# Side-chain changes in a minibinder against ImmR

The target is the HTH-type transcriptional regulator ImmR from Bacteroidota.

Target sequence: METQALKELGRIIREKREEKGLTQIEVADKAELDRNYIGMVERGERNPSYLSLIKIAKGLNITVDQLIKP

Starting binder, 94 residues: DDDDDDDDVMSEEEEIEILKELLEALERVAERAKDRDKDKEELNLMELFLFLFRNDVNALPKIIPEDDEEKRELLRRIEEALEKLEEELKKLKS

Predicted complex (target, then binder):
């Protein structure tokens, strides 16, 4: 369990989303995920599955590995 | 109309694409792990990715038919890339 890493992942997801000018709802719709789930991931409150990360990255129009490199 | 796949929210092509994206992401992360200029945050994120990848990769053999040669080849390559990432991260921590 790496709470700091989860928070950093969530922060990066939020930053990428804001760079694209997207709301959590818009990303959730594109990713076909629940909006509450997006919020929890951004706050570091959820261990996302890799499938969920792929979906989030597609919703942000980035590759999933870009979430590792701030 | 002609094709009605009620159980298939995800097509065969989508499944292949997800596996290819997983493989490509693992390969890029493993290549990045070779670099010596990473800060602590990036290393922690790579460790998190390794953990998440291992959890998901453990589930894949259970749902991919053994006679699906294309998906099985991608799975093999994914497992190899995951092992390479593990090896590179161990080198950085030692």
């Amino acid at each position: 369990m790496e709470t700091q890493a989860l928070k950093e992942l969530g922060r990066i997801i939020r930053e990428k989303r804001e760079e694209k000018g997207l709301t959590q709802i818009e990303v959730a719709d594109k990713a076909e995920l629940d909006r509450n789930y997006i919020g929890m991931v951004e706050r570091g409150e959820r261990n996302p599955s890799y499938l969920s990360l792929i979906k989030i990255a597609k919703g942000l129009n980035i590759t999933v590995d870009q979430l590792i490199k701030p | 109309d002609d094709d009605d796949d009620d159980d298939d929210v995800m097509s065969e092509e989508e499944e292949i694409e997800i596996l290819k994206e997983l493989l490509e992401a693992l390969e890029r992360v493993a290549e990045r792990a070779k670099d010596r200029d990473k800060d602590k945050e990036e290393l922690n994120l790579m460790e998190l990715f390794l953990f998440l990848f291992r959890n998901d990769v453990n589930a894949l053999p259970k749902i991919i038919p053994e006679d699906d040669e294309e998906k099985r080849e991608l799975l093999r390559r994914i497992e190899e890339a995951l092992e390479k990432l593990e090896e590179e991260l161990k080198k950085l921590k030692s």

All structures and binding outcomes here are computational predictions, and none has been measured.

## Phe49Ile and Leu52Arg

Q: The starting binder is the reference until a mutant outperforms it. In its second helix, Phe49 rests on target Val64 and Ile68, and Leu52 on target Pro48. How do Phe49Ile and Leu52Arg affect the predicted favourability of binding?

A: It goes down, and the mutant has no reliable pose. Putting a charge on this nonpolar face may be costly, though the two effects cannot be separated.

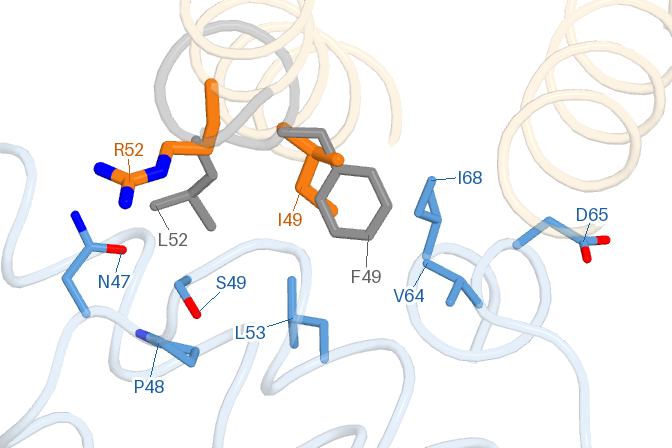
Leu52Arg and Phe49Ile near target Pro48, Val64 and Ile68, with old side chains gray, new ones orange and target residues blue. Dashes in these pictures mark polar contacts in a single prediction; a bond that most other predictions lack is treated as absent in the text.

## Asn44Glu, Phe53Tyr and Asp56Ser

Q: Binder Asn44 grazes target Gln4 and Ala5, Phe53 meets target Tyr50, and Asp56 touches target Ser49 and hydrogen-bonds to Tyr50's backbone. Is this mutant likely to gain or lose affinity?

A: It is likely to lose affinity. Its placement is uncertain, perhaps partly because serine is too short to keep the backbone bond.

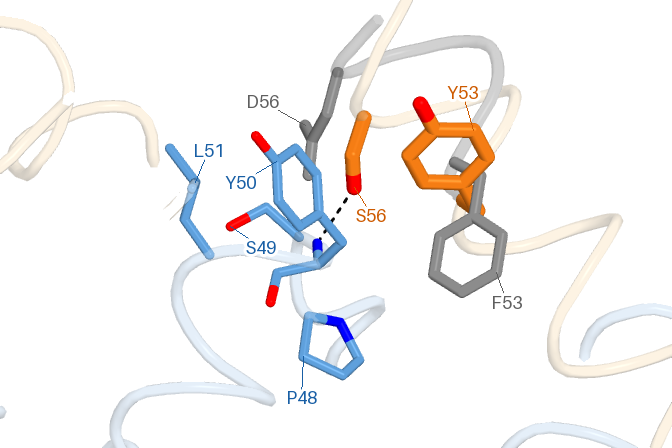
Asp56Ser and Phe53Tyr beside target Ser49 and Tyr50.

## Glu21Ile and Phe53Ile

Q: In the binder's first helix, Glu21 only brushes target Ile54 and Lys58, while Phe53 in the second lies against target Tyr50. Do these changes make association less stable?

A: No, predicted association becomes more stable, and this mutant becomes the reference. Ile21 settles on target Ile54, and Ile53 keeps the Tyr50 contact. Binder Glu42 also gains target Pro70, and Leu45 gains target Ile12. A hydrocarbon side chain plausibly suits Ile54 better than a carboxylate does.

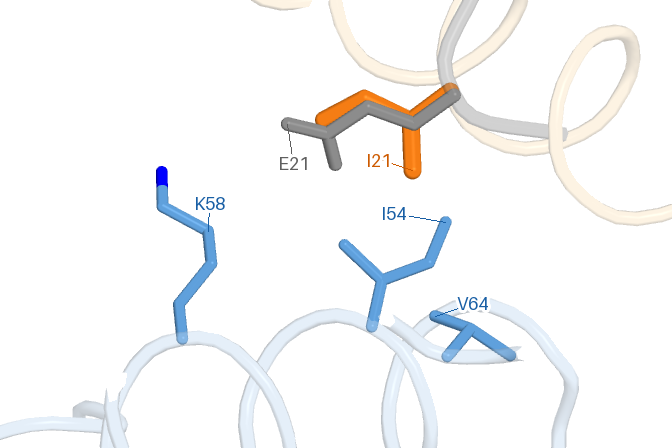
Glu21Ile near target Ile54 and Lys58.

## Leu45Val and Leu52Arg

Q: Binder Leu45 contacts target Glu8, Leu9, Ile12, Ile68 and Pro70, while Leu52 covers target Asn47 and Pro48. How do these changes affect the favourability of binding?

A: It is predicted to drop sharply, with no dependable pose. Both mutants carrying Arg52 have now lost ground, which casts suspicion on the arginine.

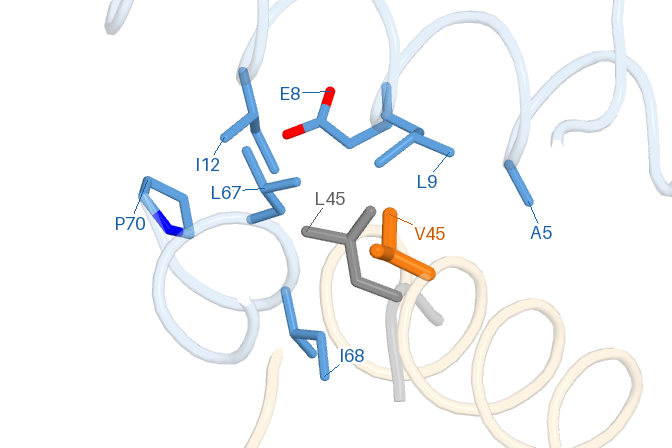
Leu45Val among target Glu8, Leu9, Ile12 and Ile68.

## Glu41Gln and Leu52Phe

Q: Binder Glu41 touches target Pro70 and the like-charged Glu8, and Leu52 sits on target Asn47 and Pro48. Is this mutant likely to gain or lose affinity?

A: A loss is expected, and the model cannot place it with confidence. Any relief from repulsion is apparently insufficient, and phenylalanine may be too bulky at 52.

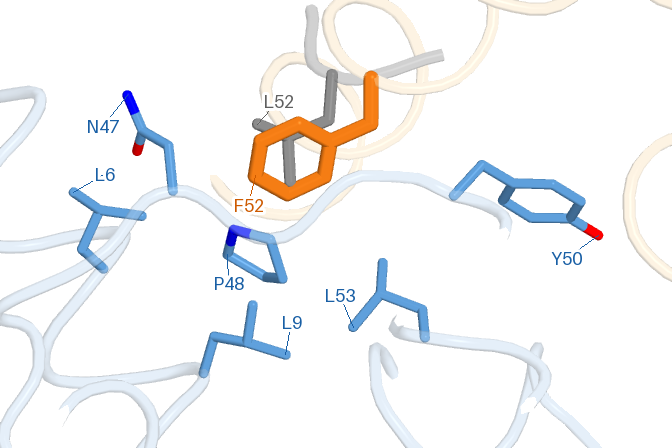
Leu52Phe near target Asn47, Pro48 and Tyr50.

## Val29Thr and Arg32His

Q: In the first helix, binder Val29 leans on target Asp65, and Arg32 lies near the similarly positive target Lys69. Do these changes destabilise association?

A: Yes, predicted stability falls. Neither new residue holds a steady contact, and the binder loses contacts with target Val64 and Pro70 while adding others around Ser49 to Leu51. This end of the helix may need valine's packing or arginine's reach.

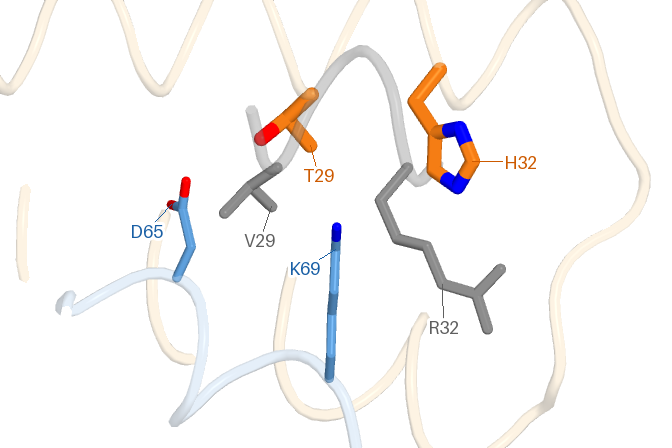
Val29Thr and Arg32His near target Asp65 and Lys69.

## Glu42Asp, Ile53Leu and Asp56Glu

Q: Binder Glu42 touches target Pro70. Ile53 and Asp56 both meet target Tyr50, with Asp56 bonding to its backbone. What happens to the favourability of binding?

A: It goes down steeply in the prediction, and no trustworthy pose emerges. Each change preserves chemical character, so geometry may matter: an extra methylene at 56 could misplace the hydrogen bond.

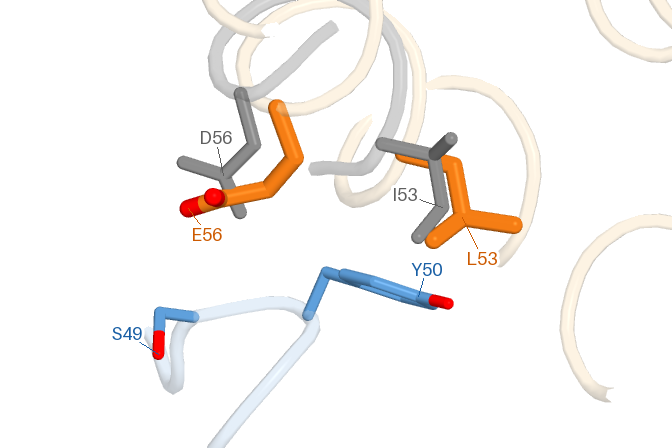
Asp56Glu and Ile53Leu beside target Ser49 and Tyr50.

## Leu26Ala and Glu42Gln

Q: Binder Leu26 has no lasting target contact, and Glu42 rests on target Pro70. Is affinity likely to rise or fall with these changes?

A: It is likely to rise, and the mutant is the new reference. Ala26 stays off the target, and Gln42 merely skims target Ile68 to Pro70. Binder Ala25 trades target Val64 for Tyr50, and Phe49 gains target Tyr50 and Leu53. The changed residues' own contacts do not explain the gain.

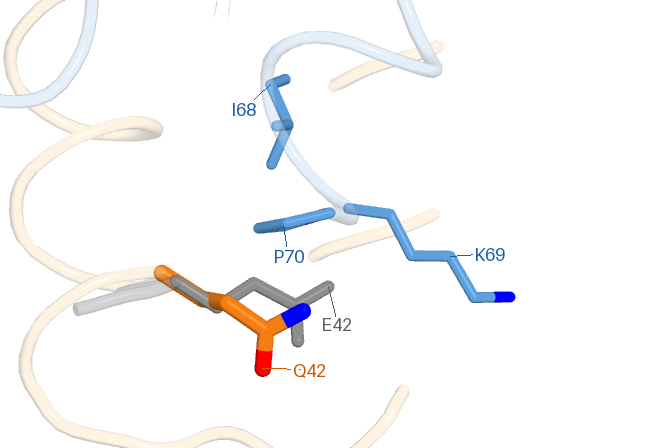
Glu42Gln near target Ile68, Lys69 and Pro70.

## Asp6Glu, Lys40Arg and Leu52Arg

Q: Binder Asp6 and Lys40 make no steady target contact, while Leu52 lies on target Pro48. Do these changes make association less stable?

A: Yes, much less stable by prediction. Arg52 touches target Pro48 and Ser49 and bonds to Pro48's backbone, but binder Met46 loses target Ile68. Glu6 and Arg40 stay clear of the target. The new bond may not repay the cost of pulling arginine out of water.

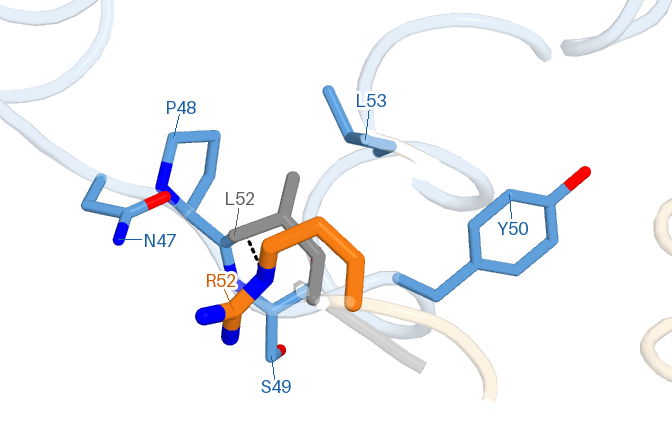
Leu52Arg beside target Pro48 and Ser49.

## Leu48Phe and Phe49Tyr

Q: Binder Leu48 nestles against target Ala5, Leu6 and Leu9, and Phe49 against target Leu9, Tyr50, Leu53, Val64 and Ile68. How does the favourability of binding respond?

A: The prediction falls a long way, leaving no credible pose. Both side chains grow, and this largely hydrophobic patch may lack room for another ring or a hydroxyl.

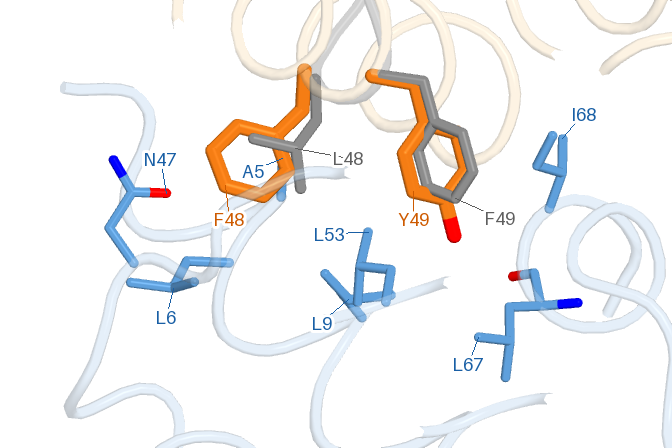
Phe49Tyr and Leu48Phe among target Leu6, Leu9, Leu53 and Ile68.

## Ala25Tyr, Glu41Asp and Glu47Asp

Q: Binder Ala25 touches target Tyr50, Glu41 sits against target Glu8 and forms a salt bridge with target Arg11, and Glu47 grazes target Met1. Is this mutant likely to gain or lose affinity?

A: It is likely to lose affinity, although Tyr25 spreads across target Tyr50, Ile54 and Val64. Asp47 has no steady contact, and Asp41 loses the salt bridge while staying near Glu8. Keeping the repulsion without the attraction may outweigh the extra packing.

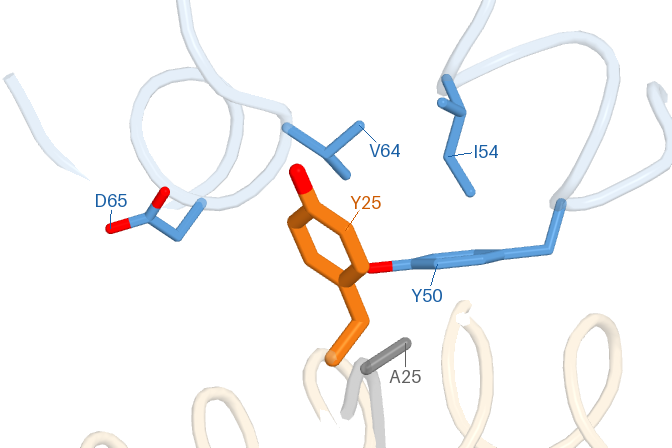
Ala25Tyr near target Tyr50, Ile54 and Val64.

## Glu41Leu, Leu45Lys and Asn55Ala

Q: Binder Glu41 pairs with target Arg11, Leu45 contacts target Glu8, Leu9 and Ile68, and Asn55 brushes target Asn47. Do these changes destabilise association?

A: Yes, predicted stability drops greatly, and the pose is unresolved. Leucine cannot form the salt bridge, and lysine probably brings a charge into hydrophobic surroundings.

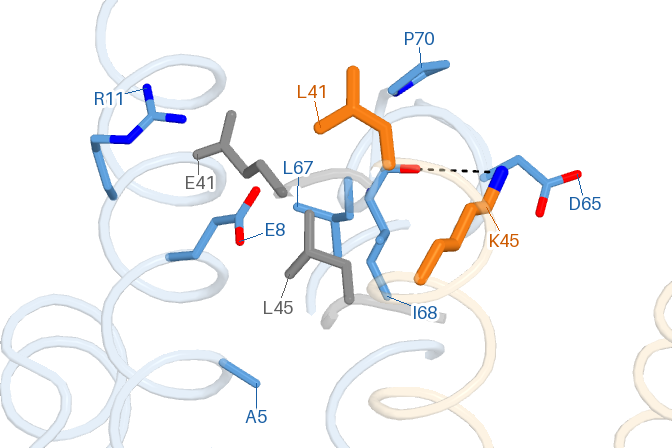
Leu45Lys and Glu41Leu near target Glu8, Arg11 and Ile68.

## Leu22Ile, Ala25Ser and Leu45Val

Q: Binder Leu22 and Ala25 both rest on target Tyr50, and Leu45 on target Glu8, Leu9 and Ile68. How is the favourability of binding affected?

A: It is predicted to go up, making this mutant the reference. Ile22 moves to target Leu51, Ser25 hydrogen-bonds to Tyr50, and Val45 makes only light contact. Binder Arg28, Val29 and Arg32 gain target Thr63, Asp65 and the Ile68 backbone, respectively. These additions may outweigh the thinner packing at 45. Valine is evidently tolerated here, so its earlier setback may owe more to Arg52.

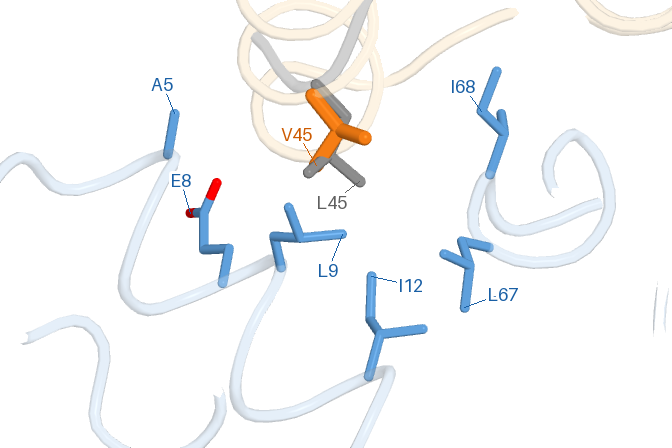
Leu45Val near target Glu8, Ile12 and Ile68.

## Arg36Gly, Met46Leu and Phe49Ile

Q: Binder Arg36, in a loop, grazes target Pro70. Met46 touches target Ile68, and Phe49 spans target Leu9, Leu53, Val64, Leu67 and Ile68. Is this mutant likely to gain or lose affinity?

A: It is likely to gain affinity, and it becomes the reference. Gly36 has no steady contact, Leu46 keeps Ile68, and Ile49 meets only target Tyr50. Binder Val45 closes on Ile68, and Leu52 on target Pro48. The smaller residue at 49 may let the helix seat better, though no change is tested alone.

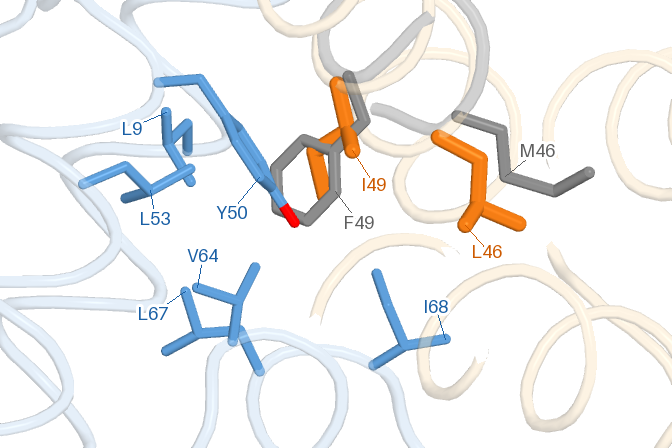
Phe49Ile and Met46Leu near target Tyr50, Val64 and Ile68.

## Leu52Arg, Val57Ile and Ser94Ala

Q: Binder Leu52 lies across target Pro48 and Tyr50, whereas Val57 and Ser94 have no steady target contact. Do these changes make association less stable?

A: Yes, it is predicted to be less stable. Arg52 touches target Asn47 and Tyr50 and bonds to Pro48's backbone, while Ile57 and Ala94 stay unengaged. Target Ile68 exchanges binder Val45 for Gln42, suggesting a less favourable seating of the helix.

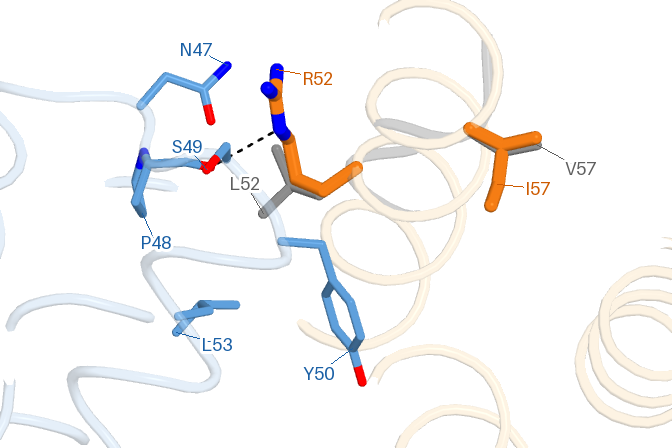
Leu52Arg and Val57Ile, shown with target Asn47, Pro48 and Tyr50.

## Asp35Arg and Leu52Arg

Q: In the binder's loop, Asp35 skims target Pro70, while Leu52 covers target Pro48 and Tyr50. What happens to the favourability of binding?

A: It goes down in the prediction. Arg35 lies against Pro70, and Arg52 bonds to Pro48's backbone. Binder Gln42 and Ile49 gain target Ile68, but Val45 loses it. The additions apparently cannot compensate for replacing Leu52.

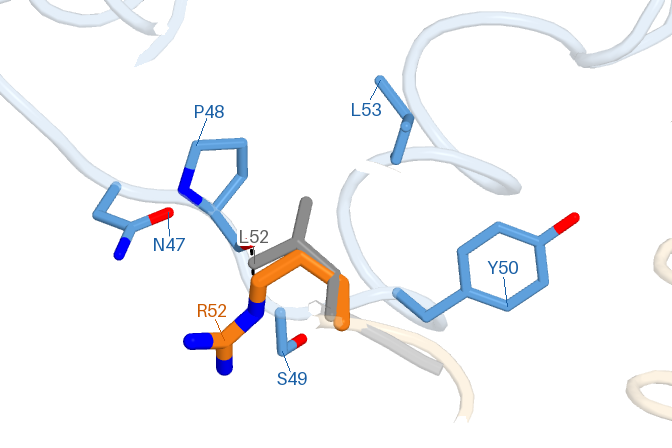
Leu52Arg beside target Pro48 and Tyr50.

## Asp3Leu and Leu52Arg

Q: Binder Asp3, near the N-terminus, makes no steady target contact, and Leu52 rests on target Pro48 and Tyr50. Is affinity likely to rise or fall?

A: It is likely to fall. Leu3 remains off the target, and Arg52 again swaps packing on Pro48 for a backbone bond. Binder Lys38 and Val45 lose target Ile68, while Gln42 gains it. As the only interface change, Arg52 is the probable cause.

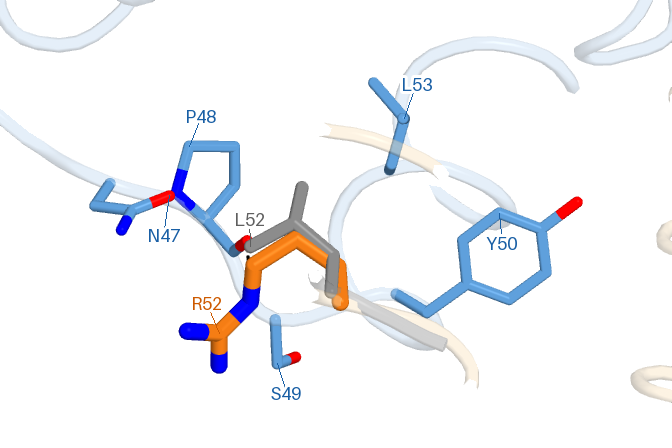
Leu52Arg near target Asn47, Pro48 and Tyr50.

## The final design

The best design is the Arg36Gly, Met46Leu and Phe49Ile mutant, which also carries Glu21Ile, Phe53Ile, Leu26Ala, Glu42Gln, Leu22Ile, Ala25Ser and Leu45Val. It is predicted to bind far better than the starting binder, with a confidently modelled interface.

Final sequence: DDDDDDDDVMSEEEEIEILKIILESAERVAERAKDGDKDKEQLNVLELILFLIRNDVNALPKIIPEDDEEKRELLRRIEEALEKLEEELKKLKS

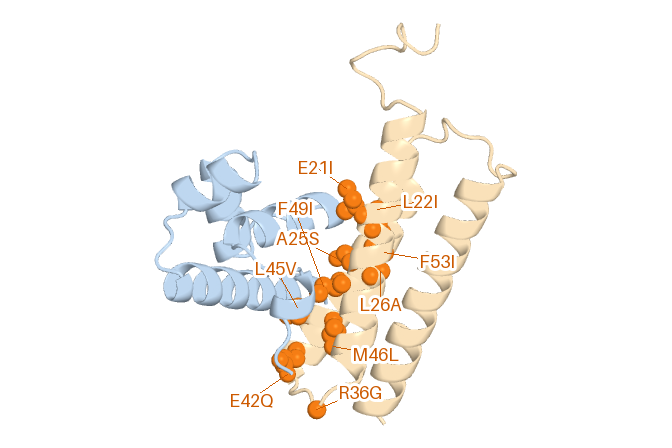
The whole final complex, with the target pale blue, the binder pale orange and side chains that differ from the start as orange spheres.

## What this target wants from a binder

The predictions favour two helices presenting mostly aliphatic side chains. Binder Ile18, Ile21 and Ile22 cover target Leu51 and Ile54. Val45, Leu46 and Leu48 cover target Ala5, Leu6, Leu9 and Ile68, while Ile49, Leu52 and Ile53 gather around target Tyr50.

They also favour polar groups of the right reach. Binder Ser25 hydrogen-bonds to target Tyr50, and Asp56 to the backbone of target Tyr50 and Leu51. Binder Arg32 and Glu41 form salt bridges with target Asp65 and Arg11, respectively.

The clearest thing to avoid is arginine at binder position 52, since every mutant carrying it has weaker predicted binding, even when it adds a hydrogen bond. With less certainty, because changes come in groups, the predictions disfavour lysine at 45, aromatic rings at 25, 48 and 52, tyrosine at 49 or 53, and replacing Arg32, Glu41 or Asp56.